# Mutating a nanobody against a bacterial DUF3795 domain-containing protein

The only tryptophan in the target, a bacterial DUF3795 domain-containing protein, sits on a helix at the site studied here. The site also includes other aromatic and aliphatic side chains and several polar ones. The binder was a nanobody of 113 residues.

Target sequence: MKQLIACCGLDCESCDARIATVKNDDELREKTAQKWSAMNNAPEITAATINCMGCRADGVKFAYCSDYCEIRKCVSGKGFNTCGDCDELDSCQIVGAVLQHAPGARENLM

Starting nanobody: DVQLQASGGGSVQAGGSLRLSCVASQNSSYFFAVGWYRQVPGSQRERVALILFFHADYAGSVEGRFTISRDNAKNSIYLQMNNLKPEDSAVYYCRAISTRDYWGQGTQVTVSS

Here is the predicted structure of the unmutated complex.
């Protein structure tokens, strides 16, 4: 399991919030905040809030990932590292949406 | 339990615009995926647009013309549809996913040439 693979199988290596955090790139934080806030009409998403070391890494997580993500909560609650550890992976309707739309995600969970 | 109510459909001439809305009965911040799908009679429901976490993904046939967005303060999901074509005519369904997979009842879009 790659360290930067999220609980759901997405690759945090390409996540703008993580990239901006590890590089301390305030320009990327601003661009990311503008994009995410417009997409969600969420003015509380600002450059100052774009901080994430990765879904499964130690350190800060973007607020959605720490507070709301049901996939991450499920994995944590079962004591798993990722959804790949779950016997129900093939039938799960929750993470199934990620696997359906991110073709590499299932492989990442192996 | 979450209920999704879709609206904003109607009739429009080709080249026109429509904005679809979908209101959730509960806090939409918990949805990690929200989207719009469409269906013509006799065909399977197909994805039009999806926000998966913070990434929007579009069917190739609508890319550049449609924009999905959401407003967590209003528990709403939107589809802005520009430069509409007759092949865009369908019933449009909103979808939201958190602990369960939720669907709206649909709204009809009809585009005349």
């Amino acid at each position: 399991m790659k360290q930067l693979i999220a609980c759901c199988g997405l690759d945090c290596e390409s996540c703008d919030a993580r990239i901006a955090t590890v590089k301390n790139d305030d320009e990327l934080r601003e661009k990311t905040a503008q994009k995410w806030s417009a997409m969600n009409n969420a003015p509380e998403i600002t450059a100052a809030t774009i901080n994430c070391m990765g879904c499964r890494a130690d350190g800060v997580k973007f607020a959605y990932c720490s507070d709301y993500c049901e996939i991450r909560k499920c994995v944590s609650g079962k004591g798993f590292n990722t959804c790949g550890d779950c016997d129900e992976l093939d039938s799960c309707q929750i993470v199934g949406a990620v696997l359906q739309h991110a073709p590499g995600a299932r492989e990442n969970l192996m | 339990d979450v209920q999704l109510q879709a609206s904003g459909g109607g009739s429009v001439q080709a080249g026109g615009s429509l904005r679809l809305s979908c209101v959730a009965s509960q806090n939409s911040s918990y949805f990690f995926a929200v989207g719009w799908y469409r269906q013509v009679p006799g065909s399977q429901r197909e994805r039009v647009a999806l926000i998966l976490f913070f990434h929007a993904d579009y069917a190739g046939s609508v890319e550049g013309r449609f924009t999905i967005s959401r407003d967590n303060a209003k528990n709403s999901i939107y589809l802005q549809m520009n430069n509409l074509k007759p092949e865009d005519s369908a019933v449009y369904y909103c979808r939201a996913i958190s602990t369960r997979d939720y669907w709206g009842q649909g709204t009809q879009v009809t585009v005349s040439s």

All structures and binding effects described here were computed, and none was measured in an experiment. Residues are numbered sequentially along each chain, without an antibody numbering scheme.

In the starting model, the nanobody's CDR2 loop placed Phe54 against target Trp36, Phe62 and Tyr64, and Phe53 against target Cys8, Leu10, Tyr64 and Val98. CDR1 covered target Tyr68 and a hydrophobic patch around Ile71, while CDR3 reached target Ala97 and Glu70. From the framework, Arg47 hydrogen-bonded to target His101, and Arg70 and Asp71 met the target's Met39 to Asn41 stretch.

Each candidate was made from, and compared with, the working design, meaning the highest-ranked sequence up to that point. Mutations always refer to the nanobody.

## Tyr30Phe

Tyr30Phe, in CDR1, was predicted to be tolerated, with no real gain. The tyrosine had rested against target Tyr68, whereas the phenylalanine only grazed target Glu70. Neither the hydroxyl nor that particular ring contact seemed essential. The starting sequence remained the working design.

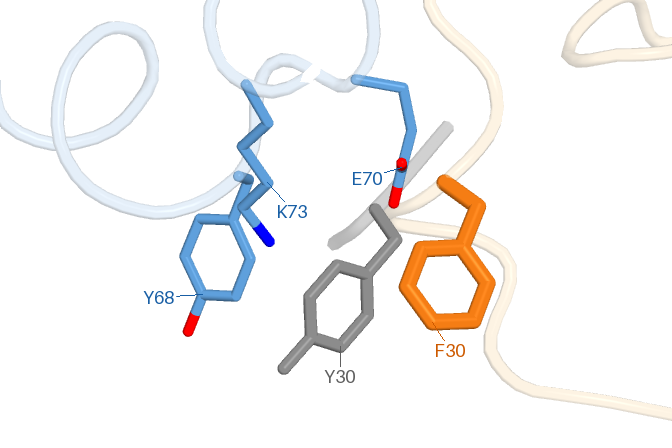
Tyr30Phe near target Tyr68, Glu70 and Lys73, with the old side chain gray, the new one orange and target residues blue. Each close-up shows one of several predicted models, with close polar atoms joined by dashes; the discussion ignores those that don't recur across predictions.

## Ile51Val, Leu52Ile and Thr99Arg

Together, Ile51Val, Leu52Ile and Thr99Arg left predicted binding about the same. In CDR2, Val51 kept the contact with target Met39, and Ile52 added target His101 to the existing contact with Val98. In CDR3, Arg99 lay against target Glu70 as the threonine had, without forming a salt bridge. The interface had changed little, and the set was not kept.

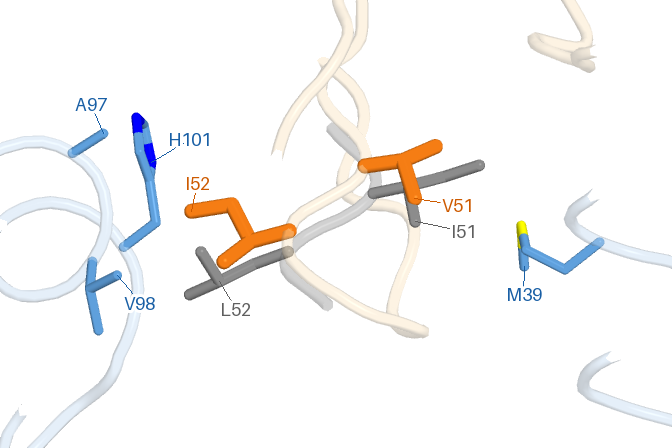
Leu52Ile and Ile51Val beside target Met39, Ala97, Val98 and His101.

## Tyr30Arg, Leu50Ile and Phe54Glu

The candidate carrying Tyr30Arg, Leu50Ile and Phe54Glu ranked lower and was dropped. The original residues had touched target Tyr68, His101 and the aromatic group around Trp36, respectively, but the mutant could not be placed reliably on the target. A carboxylate among aromatic rings was a plausible cause, though no single mutation could be blamed.

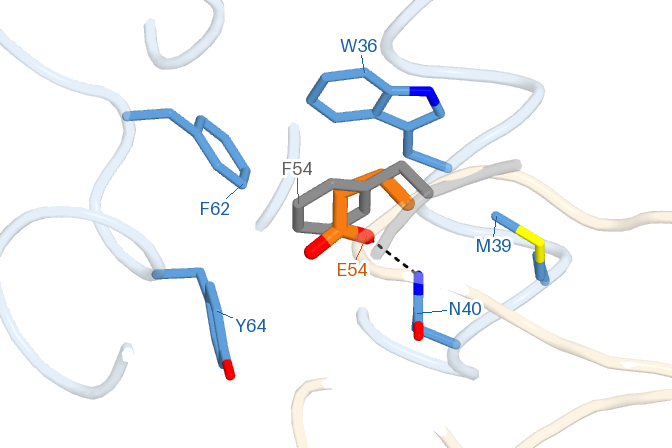
Phe54Glu with target Trp36, Met39, Asn40, Phe62 and Tyr64.

## Ser29Val, Phe53Val and Phe54Trp

Predicted affinity fell with Ser29Val, Phe53Val and Phe54Trp. Ser29 had leaned on target Tyr68, and the phenylalanines had occupied adjoining hydrophobic surfaces around target Tyr64. The new binding geometry was too uncertain to interpret. Shrinking one CDR2 side chain while enlarging its neighbour may have spoiled the fit, and the candidate was set aside.

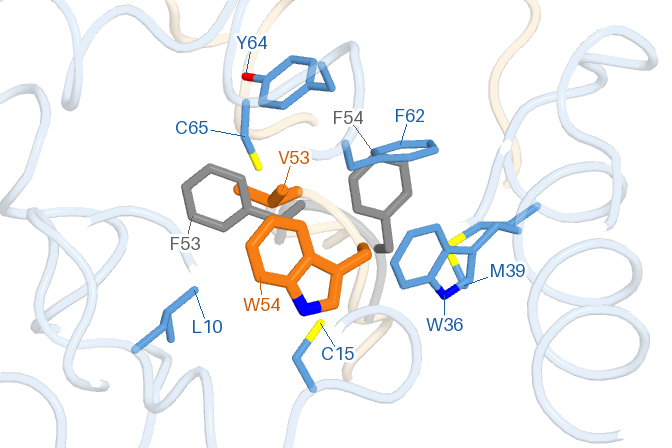
Phe54Trp and Phe53Val among target Leu10, Trp36, Met39, Phe62 and Tyr64.

## Leu52Tyr

Leu52Tyr, in CDR2, was predicted to be neutral. The leucine had sat on target Val98. The tyrosine instead lay against target His101 and Ala102 and hydrogen-bonded to the His101 backbone. The new interactions may simply have offset the lost one, so Leu52 stayed.

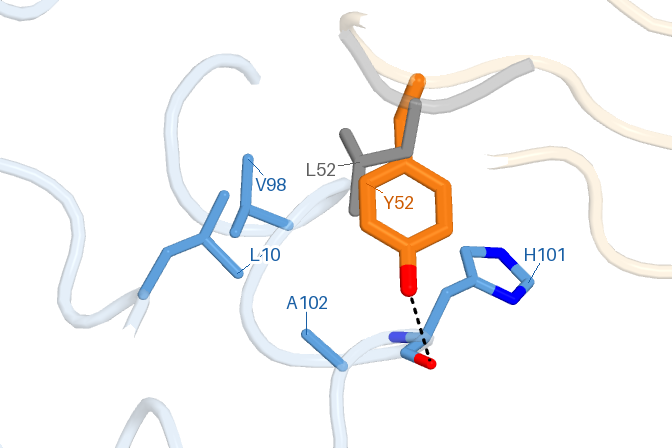
Leu52Tyr near target Leu10, Val98, His101 and Ala102.

## Phe53Leu

On its own, Phe53Leu was predicted to impair binding. The CDR2 ring had spanned target Cys8, Leu10, Tyr64 and Val98, and with leucine no dependable arrangement of the complex emerged. Since leucine is also hydrophobic, the size and flat shape of phenylalanine probably mattered here. Phe53 was retained.

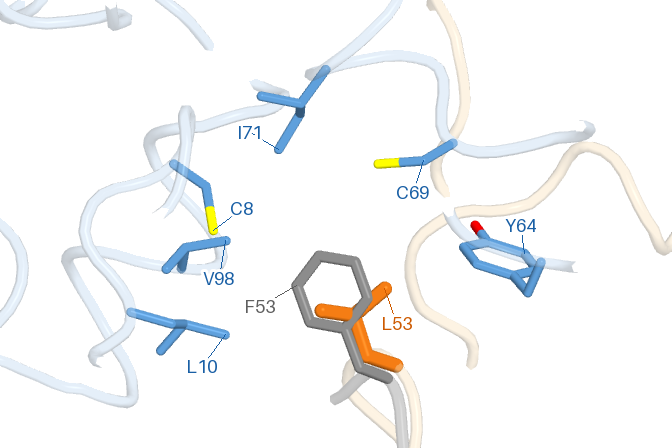
Phe53Leu surrounded by target Cys8, Leu10, Tyr64, Cys69, Ile71 and Val98.

## Tyr30Leu

Tyr30Leu ranked level with the working design and was not adopted. Leucine preserved the contact with target Tyr68, and its backbone formed a hydrogen bond to target Tyr64. This CDR1 position apparently did not require an aromatic ring.

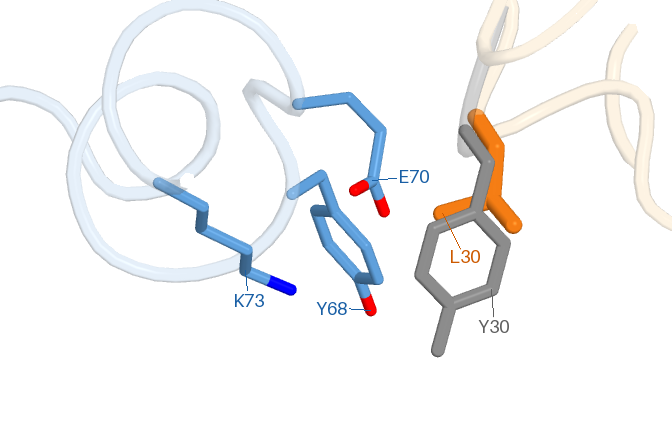
Tyr30Leu alongside target Tyr68, Glu70 and Lys73.

## Ser98Glu

Predicted binding held steady with Ser98Glu, in CDR3. The serine had only brushed target Glu70 and Ile94, while the glutamate pressed against Glu70, bringing like charges close. Nanobody Tyr30 also gained a backbone hydrogen bond to target Tyr64, and nanobody Ala56 reached target Met39. The added contacts may have balanced the repulsion. The mutation was not kept.

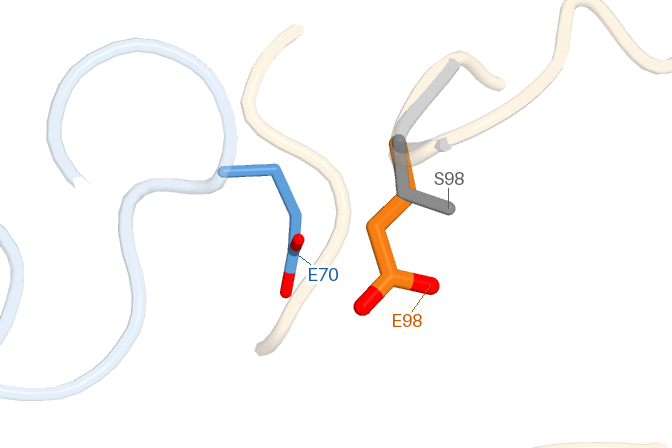
Ser98Glu next to target Glu70.

## Phe31Leu, Phe53Tyr and Phe54Lys

With Phe31Leu, Phe53Tyr and Phe54Lys, predicted binding was far weaker, and the model offered no trustworthy complex. Phe31 in CDR1 had made only glancing contact with target Tyr64, whereas the CDR2 rings had been well packed. Adding a hydroxyl and a charge to that hydrophobic region seemed the likelier problem, but the effects could not be separated. All were discarded.

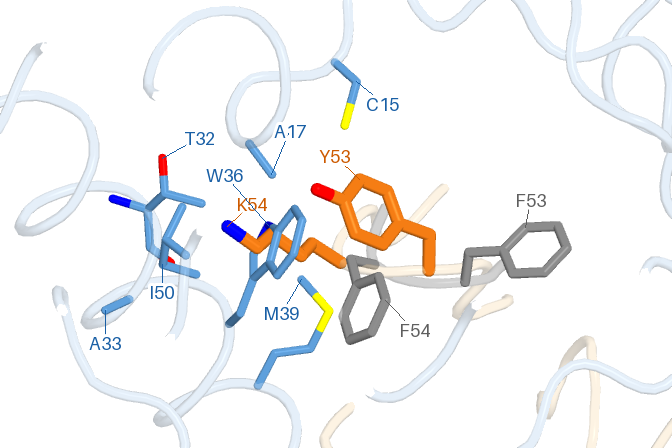
Phe53Tyr and Phe54Lys, laid onto the earlier design's pose, with target Cys15, Ala33, Trp36 and Met39.

## Phe32Leu

Phe32Leu, in CDR1, made little difference to predicted affinity. The phenylalanine had covered target Tyr64, Ile71, Ile94, Ala97 and Val98. Leucine packed only against Ile71, with a backbone hydrogen bond to Tyr64, and nanobody Asp101 picked up target Gln93. The ring's broad contacts thus appeared replaceable. The working design was unchanged.

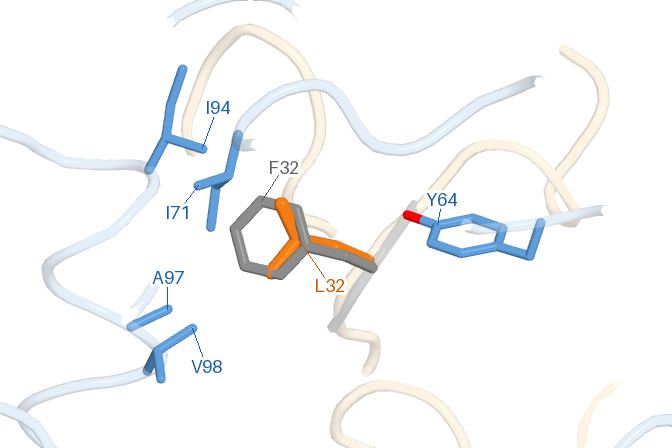
Phe32Leu facing target Tyr64, Ile71, Ile94, Ala97 and Val98.

## Ile97Asn

Ile97Asn, in CDR3, was predicted to improve binding and entered the working design. Both side chains rested on target Ala97, so the direct contact did not explain the gain. Nearby, nanobody Arg95 formed a new hydrogen bond to target Gln100, suggesting that the smaller, polar residue may have let the loop settle differently.

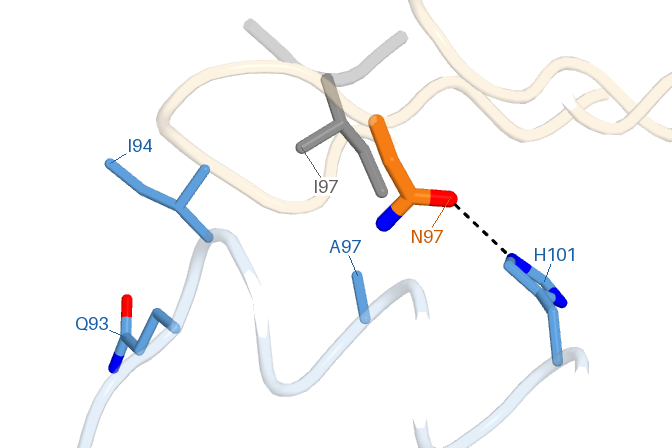
Ile97Asn with target Gln93, Ile94, Ala97 and His101.

## Thr99Arg

Added to the Asn97 design, Thr99Arg raised predicted affinity and was carried forward. The threonine now merely skimmed target Ile94, while the arginine lay along target Glu70 and formed a salt bridge with it. A long, positive side chain suited that carboxylate. The same mutation had made no salt bridge in the earlier neutral combination, so its benefit probably depended on the surrounding sequence.

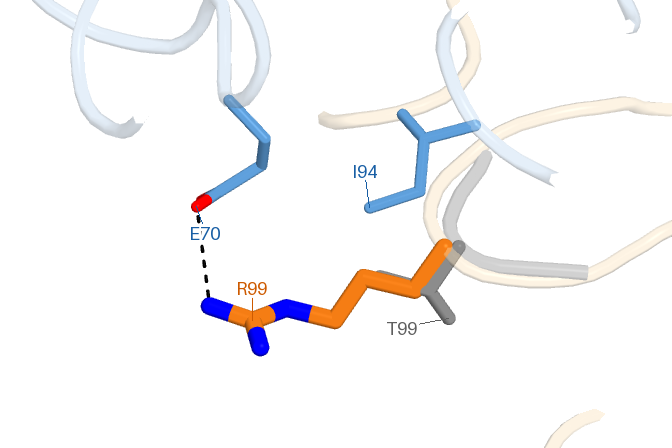
Thr99Arg near target Glu70 and Ile94.

## Phe32Thr, Arg95Lys and Ser98Tyr

The combination of Phe32Thr, Arg95Lys and Ser98Tyr was predicted to be advantageous and became the working design. Thr32 only skirted the hydrophobic patch that phenylalanine had covered, and Lys95 gave up the hydrogen bond to target Gln100. Tyr98 packed against target Glu70, where serine had offered just a faint touch on Ile94.

Elsewhere, nanobody Leu52 and Phe53 gained contact with target Val98 while losing Leu10 and Cys8, respectively. Nanobody Arg70 gained a backbone hydrogen bond to target Asn41, and Tyr30 lost one to target Tyr64. The interface seemed to have shifted as a whole, and no individual mutation could take the credit.

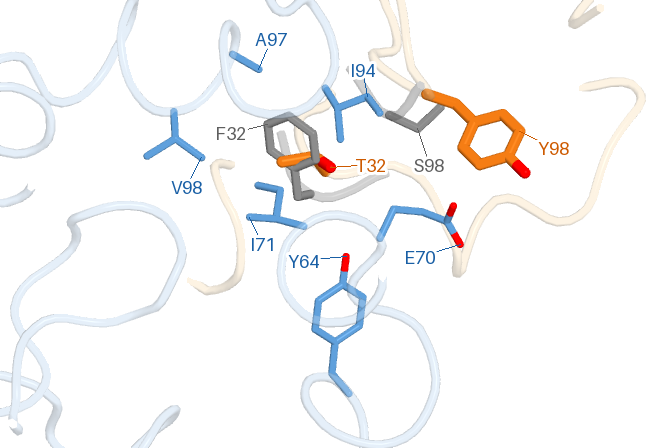
Phe32Thr and Ser98Tyr with target Tyr64, Glu70, Ile71, Ile94, Ala97 and Val98.

## Tyr30Asn

Tyr30Asn was predicted to be tolerated without adding anything. The tyrosine had by now been lying against both target Tyr68 and Glu70. Asparagine stayed against Glu70 and hydrogen-bonded to it and to the Tyr68 backbone, while nanobody Phe53 regained target Cys8. Polar bonds apparently could stand in for ring packing. Tyr30 remained.

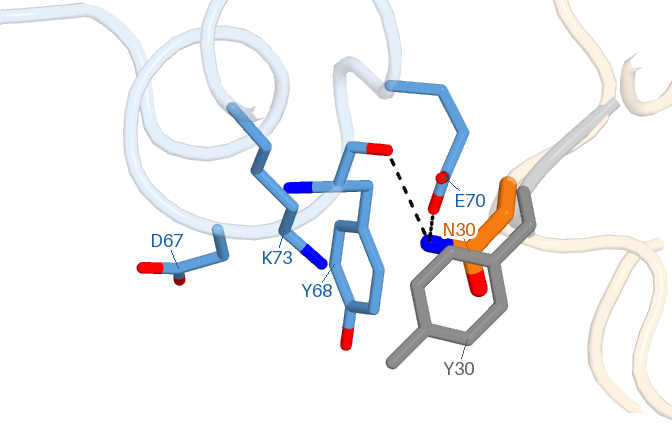
Tyr30Asn beside target Asp67, Tyr68, Glu70 and Lys73.

## Tyr98Phe

The ranking hardly moved with Tyr98Phe. Either ring packed against target Glu70, although nanobody Tyr30 lost its own contact with that residue. The hydroxyl at this CDR3 position therefore seemed dispensable, but removing it brought no gain and the tyrosine was kept.

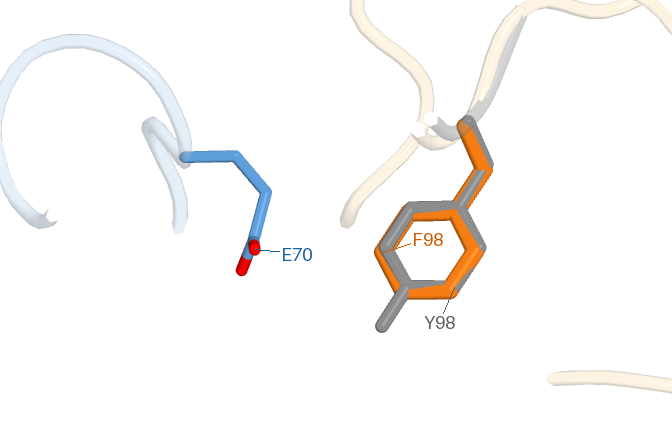
Tyr98Phe against target Glu70.

## Phe54Trp

As a single mutation, Phe54Trp gave weaker predicted binding and was rejected. Tryptophan kept the contacts with target Trp36, Phe62 and Tyr64 and extended to Asn40 and Ile45, so lost contacts did not explain the result. The larger ring may have fitted less comfortably in a space suited to phenylalanine.

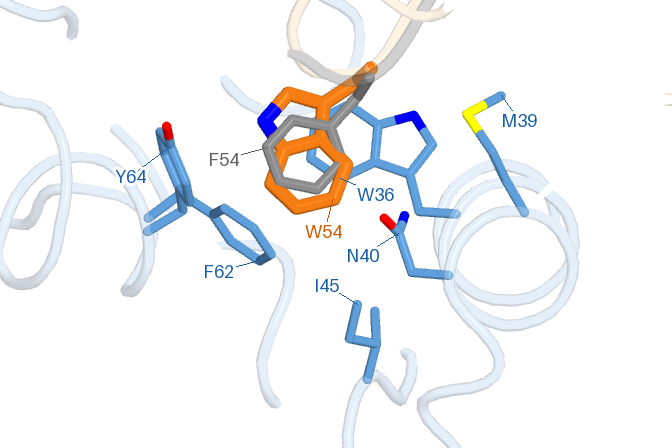
Phe54Trp among target Trp36, Asn40, Ile45, Phe62 and Tyr64.

## Arg99Glu

Arg99Glu was predicted to be severely damaging. The arginine had paired with target Glu70 and rested on Ile94, whereas the glutamate made only slight contact with target Gln93. Nanobody Ser29 and Tyr30 also lost target Tyr68 and Glu70, respectively, and the framework's hydrogen bonds to target Asn40 and Asn41 rearranged. Replacing attraction with repulsion probably unsettled this side of the interface. Arg99 stayed.

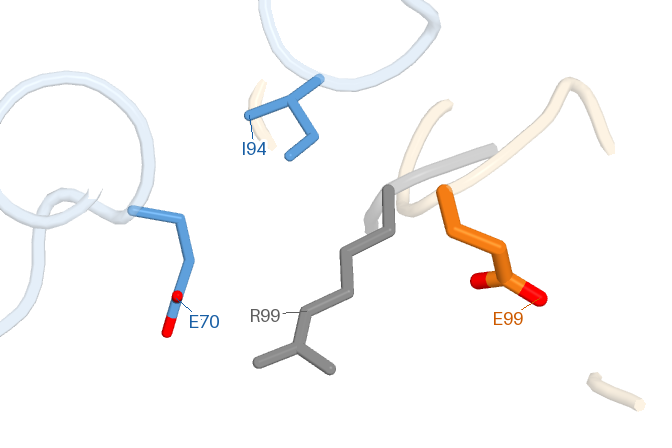
Arg99Glu with target Glu70 and Ile94.

## Phe54Glu, His55Phe and Ala56His

The CDR2 set of Phe54Glu, His55Phe and Ala56His ranked far lower and yielded no credible binding geometry. His55 and Ala56 had scarcely reached target Met39, while Phe54 had been seated against target Trp36, Phe62 and Tyr64. Exchanging that ring for a charge was again the likeliest cause, although it was not isolated. The set was dropped.

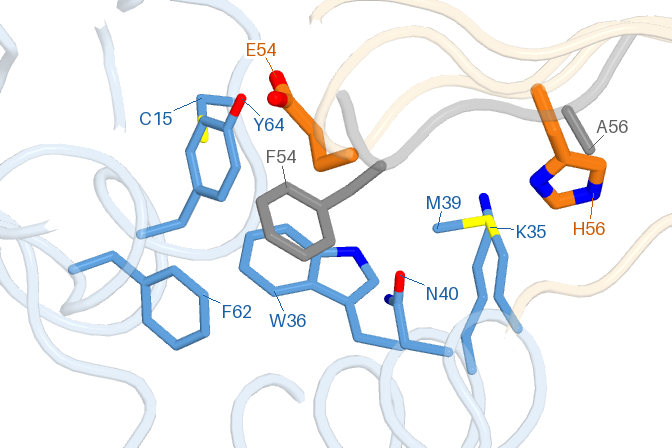
Phe54Glu and Ala56His near target Lys35, Trp36, Met39, Phe62 and Tyr64.

## Tyr30Lys

Predicted affinity dropped with Tyr30Lys, which was not kept. Unlike the tyrosine on target Tyr68 and Glu70, the lysine held no lasting contact, despite the nearby carboxylate. Nanobody Ser29 lost target Tyr68, and Arg70 lost a backbone hydrogen bond to target Asn41. New contacts from nanobody Phe54, Asp71 and Lys95 evidently did not compensate. A flexible, charged side chain may have preferred solvent to this surface.

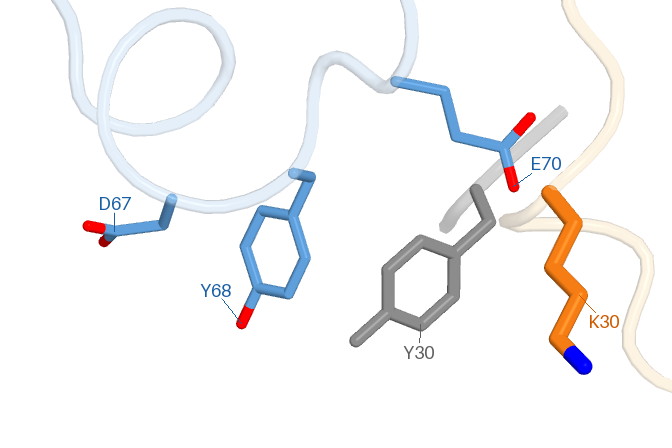
Tyr30Lys near target Asp67, Tyr68 and Glu70.

## What the predictions favored for this target

The best design overall carried Phe32Thr, Arg95Lys, Ile97Asn, Ser98Tyr and Thr99Arg. Its predicted binding was far stronger than that of the start, and its interface was modelled with confidence.

Final nanobody: DVQLQASGGGSVQAGGSLRLSCVASQNSSYFTAVGWYRQVPGSQRERVALILFFHADYAGSVEGRFTISRDNAKNSIYLQMNNLKPEDSAVYYCKANYRRDYWGQGTQVTVSS

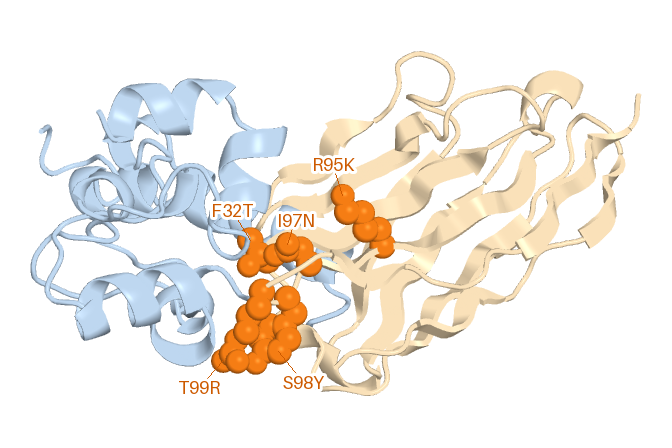
The final complex, with the target pale blue, the nanobody pale orange and the side chains that differ from the start shown as orange spheres.

The predictions favored phenylalanine at both nanobody positions 53 and 54. In the final model, Phe53 sat against target Leu10, Tyr64, Cys69 and Val98, and Phe54 against target Trp36, Phe62 and Tyr64. Every candidate that altered either ranked lower.

In CDR3, they favored arginine at 99 to pair with target Glu70, and asparagine over isoleucine at 97. A ring at 98, either tyrosine or phenylalanine, fitted against Glu70, though its separate benefit was not established. Nanobody position 30 accepted varied uncharged residues, and position 32 did not need a large ring. The framework contacts, from Arg47 to target His101 and from Arg70 and Asp71 to target Met39 through Asn41, were present in both the starting and final models but were never tested by mutation.

The predictions argued against a smaller side chain at nanobody position 53, a bulkier or charged one at 54, a positive one at 30 and a negative one at 99. Overall, they favored a closely fitted pair of aromatic rings in CDR2 and a positive charge in CDR3 placed to meet target Glu70.